The target surface covered by this binder is built mostly from loops, with a few neighboring strand residues. Exposed leucines, isoleucines and tyrosines lie among glycines, arginines and histidines. It belongs to zymogen granule protein 16 homolog B-like, from Laurasiatheria.

Target sequence: MLLWLTLAVLWSTPCWADQMYGNARGTYFSSTPDNTNDISGIRVSISLIGIIRSVQLRYGSNWSGIYGVRGGWAEEFLLGPDEYIVGLVGSHGIYISYLVVYTNLGRWAPLGMGRGYSFTASPNEPGKILTGIFGRTHGLGITGIGFKWDYPLADQPPTPAPIPALSTRPKEFTQLHTALACGL

The starting design is a 65-residue minibinder that meets this surface with strands, helices and loops: MEVELLPGDYVLVRYDGDDDDFGPGELLFRNVPGALEELLEHAESPAEAAFYRRAYAAMRERLAQ

Here is the predicted structure of the unmutated complex.
């Protein structure tokens, strides 16, 4: 029995898929994680008619492969030291047409030029930053896009030094299966 | 199809999912010279090309009003 009687967000049922904005049409892509570098830039290519055809992410000094389709006009936004993307606003119809990225240092950059249905993407916890993207690609460009959020690698504490064999043996653990998880 | 004209020569075409290749949704594009040609160049089927032609025609009809 719930302590409070409301299931106020009945239509916000958790699911297995991360939040994707736009349409589910096309071939799925997911950015390759980088365990060494945080995102240091974002580049989009934009078609004549204002559709985002592709996205690339910069990790350290290197650009990822193209997520989307080739062609169009490139626009890019490079991050400075200790600068991270902490939110995005975008717009779409069948295709993603516009992304505005916002940083923790109060900078922002519009990528593309569009209107349509707006969405706002931000992490569910303070301190998380953009660490990747996923989405779908069809014909002209990107039809759906989603964002991966995690803490910056630079903020992780140093790994503690190994210690000699413990005097306390591990006890039996209750096995917690996380076989099903719904994230938004 | 319903057409909404937006600032900056953008056009939003809403349709109800009767087309073969698309469910209900919206096509957003900028109406510039060559727009239809770009849509058609990247159509992946005759049904998709027909959809883009219908959307473009709906835009043209709306602009004529």
């Amino acid at each position: 029995m719930l302590l409070w009687l409301t299931l106020a967000v009945l239509w916000s049922t958790p699911c297995w898929a991360d939040q994707m904005y736009g349409n589910a049409r096309g071939t799925y892509f997911s950015s390759t994680p980088d365990n060494t570098n945080d995102i240091s830039g974002i580049r989009v290519s934009i078609s004549l008619i204002g559709i985002i055809r592709s996205v690339q992410l910069r990790y350290g000094s290197n650009w990822s492969g193209i997520y989307g389709v080739r062609g169009g006009w490139a626009e890019e936004f490079l991050l400075g030291p200790d600068e991270y993307i902490v939110g995005l606003v975008g717009s779409h119809g069948i295709y993603i047409s516009y992304l505005v990225v916002y940083t923790n240092l109060g900078r922002w950059a519009p990528l593309g030029m569009g209107r349509g249905y707006s969405f706002t993407a931000s992490p569910n916890e303070p301190g998380k930053i953009l660490t990747g993207i996923f989405g779908r690609t069809h014909g002209l460009g990107i039809t759906g896009i989603g964002f991966k959020w995690d803490y910056p690698l630079a903020d992780q504490p140093p790994t503690p030094a190994p210690i000699p064999a413990l005097s306390t043996r591990p006890k039996e653990f209750t096995q917690l299966h996380t076989a099903l998880a719904c994230g938004l | 199809m319903e057409v909404e004209l937006l600032p900056g020569d953008y056009v939003l075409v809403r349709y109800d999912g009767d087309d073969d290749d698309f469910g209900p949704g919206e096509l957003l594009f900028r109406n510039v010279p060559g727009a239809l040609e770009e849509l058609l160049e990247h159509a992946e089927s005759p049904a998709e090309a027909a959809f883009y032609r219908r959307a473009y025609a709906a835009m043209r009809e709306r602009l004529a009003q």

Structures and outcomes here are all computed, with nothing measured in the lab. Each design mutates the running best, which at first is the starting design.

The R30L/E38D design is set against the running best, and its predicted binding is far inferior. Binder R30, on the third strand, lies against target I49 and shares a backbone hydrogen bond with it. Binder E38, on the first helix, hydrogen-bonds to target S47 and the L48 backbone. The variant cannot be placed reliably on the target. A shorter aspartate may not reach those partners, but either mutation could be responsible.

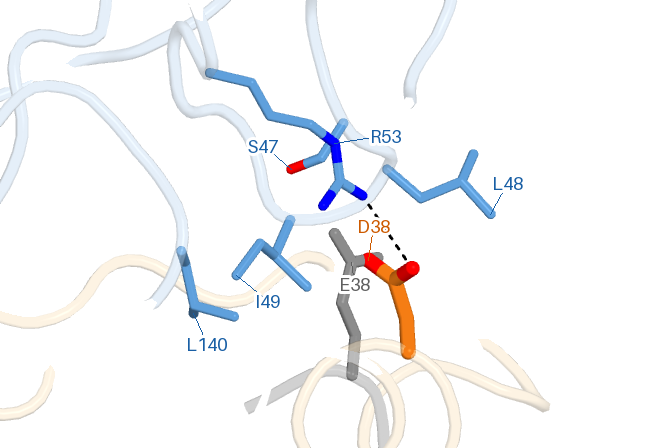
E38D beside target S47, L48, I49 and R53, with the old side chain in gray, the new one in orange and target residues in blue. In every panel, a dashed line is a polar contact in that particular model; the text goes by what most predictions agree on, which may be fewer bonds.

The binder next receives V13I/V32E, and the outcome is a steep decline in modelled binding. Its V13, on the second strand, has no steady target contact, while its loop residue V32 rests on target L48. No dependable complex emerges, perhaps because a charged glutamate makes a poor neighbor for that leucine.

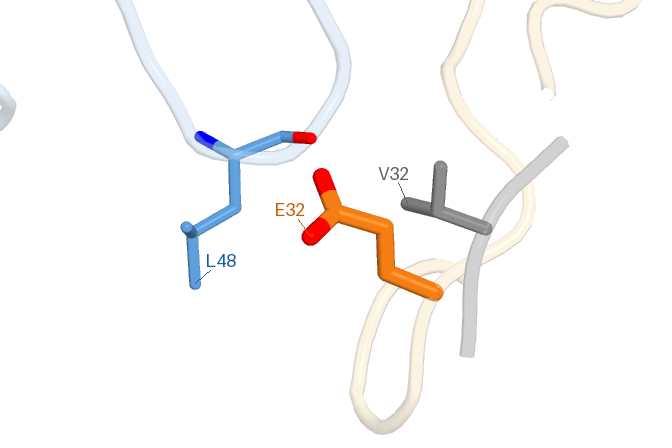
V32E next to target L48.

R30Q is expected to bind much more weakly than the running best. This mutation alone leaves the binder without a clear position on the target. Glutamine can offer target I49 the same backbone hydrogen bond, so the arginine side chain itself probably matters, through its length or its charge.

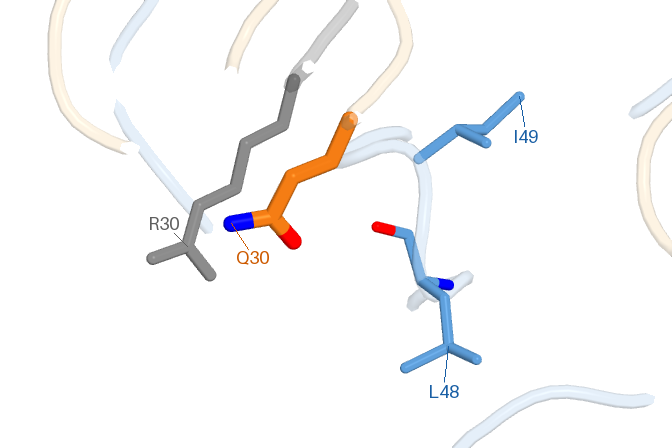
R30Q with target L48 and I49.

In the prediction, Y10I/L39Y appears to compromise binding severely. Binder Y10, on the second strand, touches target G50 and M113, and binder L39, on the first helix, meets target I49. The new contacts are unresolved. Losing an aromatic ring at one site could hurt, as could bringing a hydroxyl into hydrophobic surroundings at the other.

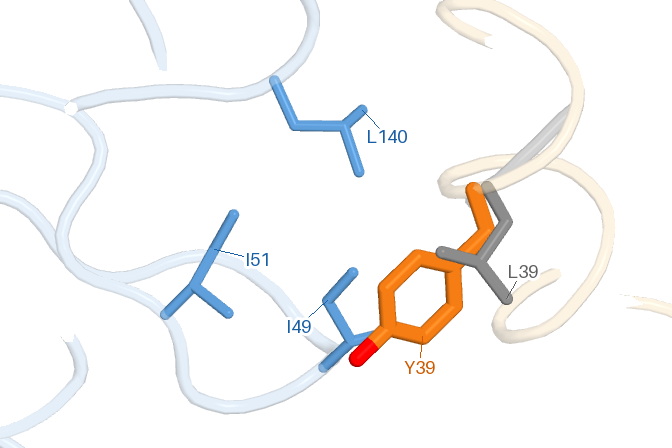
L39Y near target I49, I51 and L140.

Compared with the running best, E26F/H42Y has far poorer computed binding. Binder E26, on the third strand, pairs its backbone with target I94 and hydrogen-bonds to target Y117. Binder H42, on the first helix, hydrogen-bonds to target R53 and nestles against G139 and L140. The larger rings may upset this polar fit, though the modelled complex is too uncertain to show how.

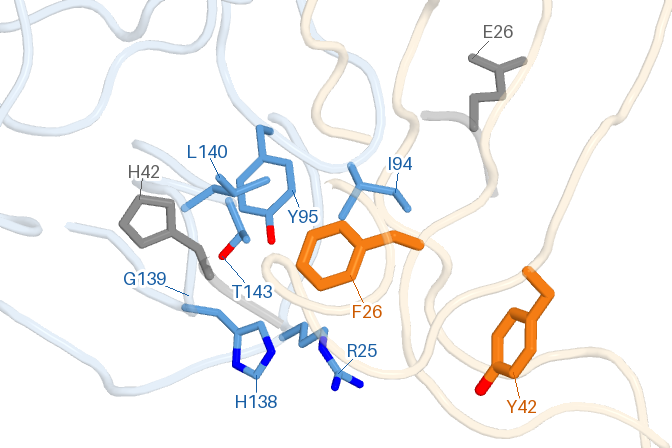
H42Y and E26F laid onto the earlier design's pose, with target R25, I94, Y95, H138 and L140.

With D21E/A35I, the result is a large drop in predicted binding. Binder loop residue D21 has a backbone hydrogen bond with target R25, and binder A35, on the first helix, only grazes target I49. The variant finds no convincing placement. Isoleucine may be too bulky for the alanine's space, but its effect is not isolated.

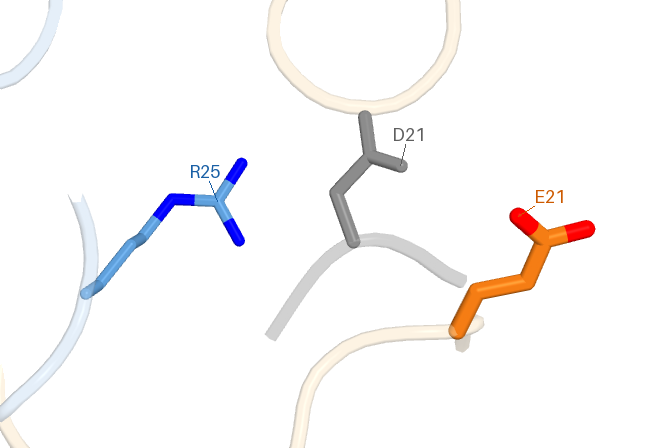
D21E laid onto the earlier design's pose, beside target R25.

P7D/L28Y is expected to bind much more strongly than the running best. On the binder's first strand, P7 hardly reaches target R115, whereas D7 forms a backbone hydrogen bond with it. On the third strand, Y28 keeps the leucine's contact with target R115 and extends to G93 and G116, while binder L6 loses touch with R115. Glycines leave backbone exposed, which plausibly suits a flat ring, although the credit belongs to the pair. Both mutations are carried forward.

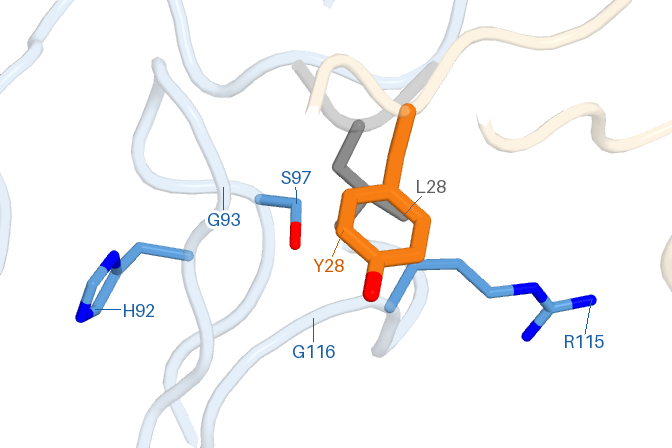
L28Y among target H92, G93, R115 and G116.

By the computation, E38R appears to damage binding badly. The binder's glutamate hydrogen-bonds to target S47 and the L48 backbone, while the arginine variant has no trustworthy bound arrangement. The swap replaces a hydrogen bond acceptor with a donor and may put a positive charge uncomfortably close to target R53.

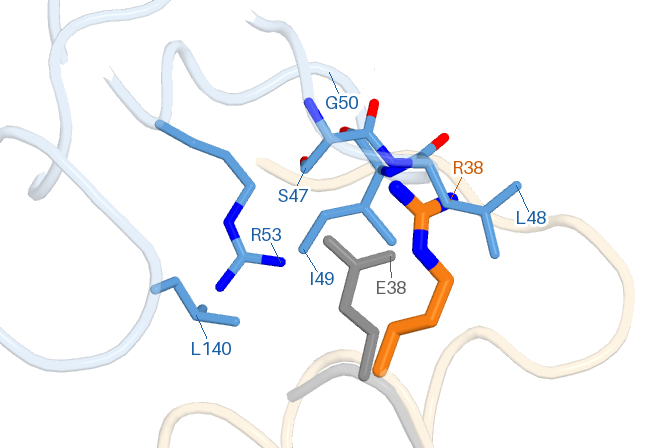
E38R laid onto the earlier design's pose, with target S47, L48, I49 and R53.

Set against the running best, A35V/L39R proves far inferior in predicted binding. Binder A35 brushes target L48 and I49, and binder L39 leans on that same isoleucine. Where the variant would sit is unclear, but added bulk and a charge are probably hard to accommodate against this hydrophobic loop.

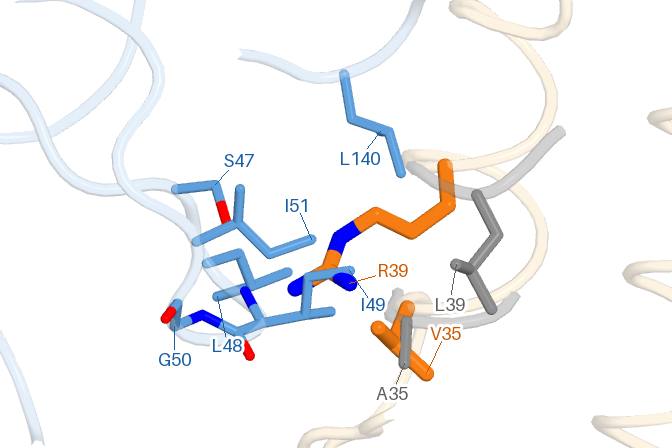
L39R and A35V laid onto the earlier design's pose, near target L48, I49, I51 and L140.

The mutations Y28T/E38S bring a sharp decline in modelled binding. Threonine is probably too small to span target G93, R115 and G116 as binder Y28 does, and serine may fall short of target S47 and L48. With no reliable complex to inspect and both sites changed, the two effects cannot be separated.

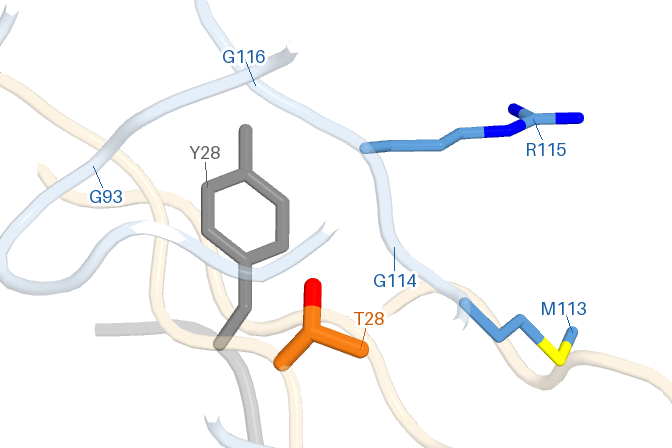
Y28T with target G93, M113, R115 and G116.

V32L/F51L is predicted to bind far more weakly than the running best. Binder V32 contacts target L48, and binder F51, on the second helix, contacts target I94. Both replacements are hydrophobic, yet the variant has no well-defined placement, which suggests that shape matters at one or both sites.

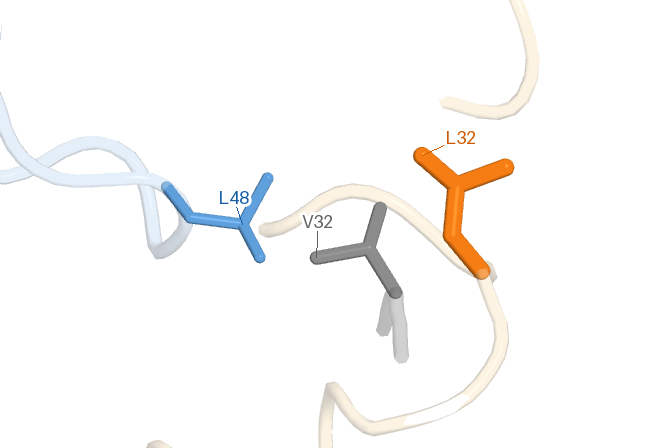
V32L beside target L48.

In the model, E38I appears to weaken binding. The binder still docks, with I38 against target I49, but the hydrogen bonds to target S47 and L48 disappear, along with the packing against L48. Binder H42 also loses its packing against target R53 and L140. Hydrophobic contact seems to replace only part of what glutamate supplies.

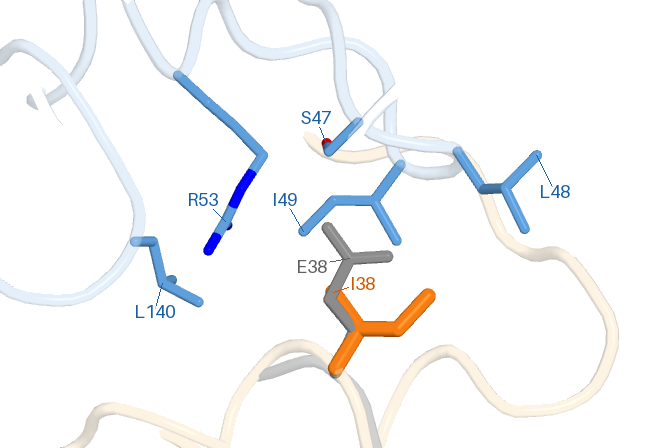
E38I among target S47, L48, I49, R53 and L140.

L39F is compared with the running best, and its predicted binding is superior. Phenylalanine keeps the leucine's contact with target I49 and also reaches target L140, although binder E38 gives up its hydrogen bond to target S47. A nonpolar ring seems well suited to bridging these hydrophobic residues. Tyrosine and arginine may have been too polar here, though each came with a second mutation. L39F joins the running best.

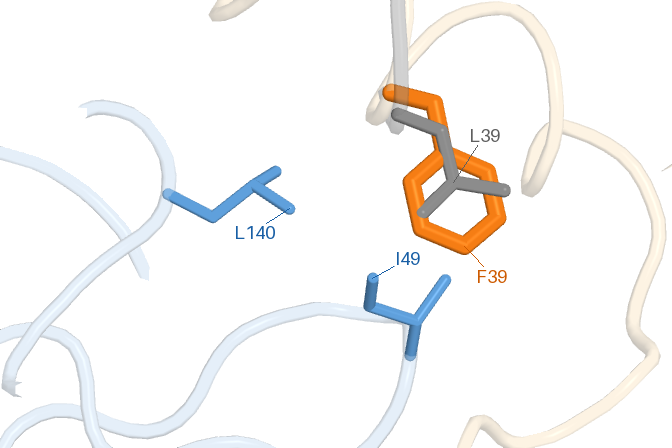
L39F with target I49 and L140.

The binder then takes Y15F/L63A, and the outcome is an improvement in computed binding. On its second strand, Y15 only skims target I94, whereas F15 settles against it, perhaps helped by losing the hydroxyl. Binder position 63, on the second helix, has no steady target contact before or after. Elsewhere, binder F22 and E48 gain packing against target H138. The contacts point toward Y15F without isolating it, and both mutations are kept.

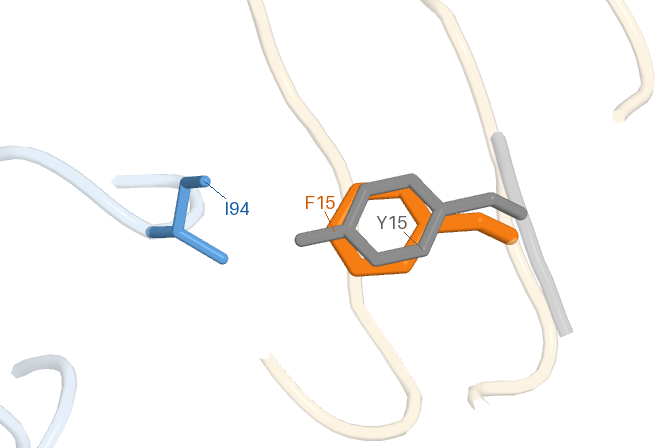
Y15F next to target I94.

E26V/L27W is expected to show much weaker binding than the running best. Binder E26 hydrogen-bonds to target I94 and Y117, and its third-strand neighbor L27 fits against target I94 and Y95. The variant cannot be positioned with confidence. Valine lacks a polar side chain and tryptophan may crowd the target loop, so either could be the cause.

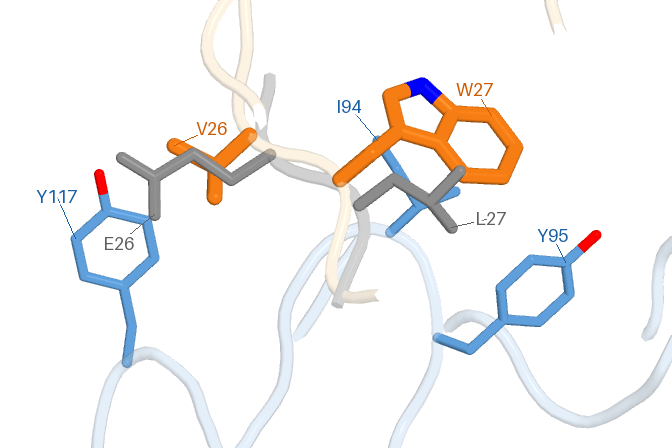
L27W and E26V with target I94, Y95 and Y117.

The overall best design carries P7D/Y15F/L28Y/L39F/L63A, with a confidently modelled interface and far better predicted binding than the start: MEVELLDGDYVLVRFDGDDDDFGPGELYFRNVPGALEEFLEHAESPAEAAFYRRAYAAMRERAAQ

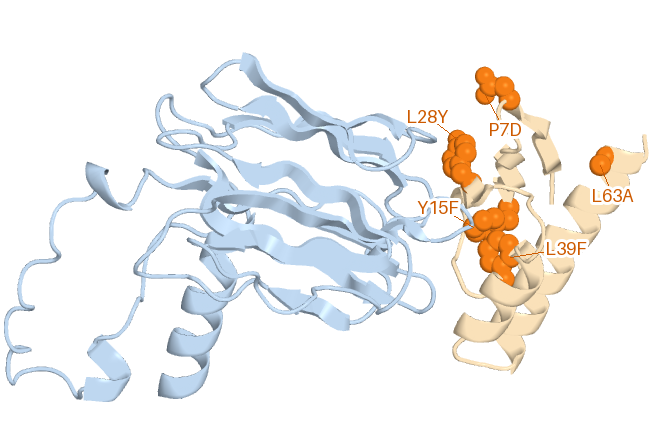
The whole final complex, with the target in pale blue, the binder in pale orange and side chains that differ from the start as orange spheres.

Against this target, the predictions favor a binder strand whose backbone pairs with target I94 at binder position 26 and with target I49 at position 30. Along it they favor glutamate at 26, leucine at 27, tyrosine at 28 (gained together with D7) and arginine at 30. Nonpolar rings suit the hydrophobic loops, with binder F39 spanning target I49 and L140, and binder F15 meeting target I94. Polar contacts complete the interface: in the best design, binder E38 forms a salt bridge with target R53, and binder H42 hydrogen-bonds to the same arginine.

The clearest things to avoid are glutamine at binder position 30 and arginine or isoleucine at 38. More tentatively, since the evidence comes from paired mutations, the predictions favor keeping V32 and a small residue at 35, and avoiding polar or charged side chains at 39.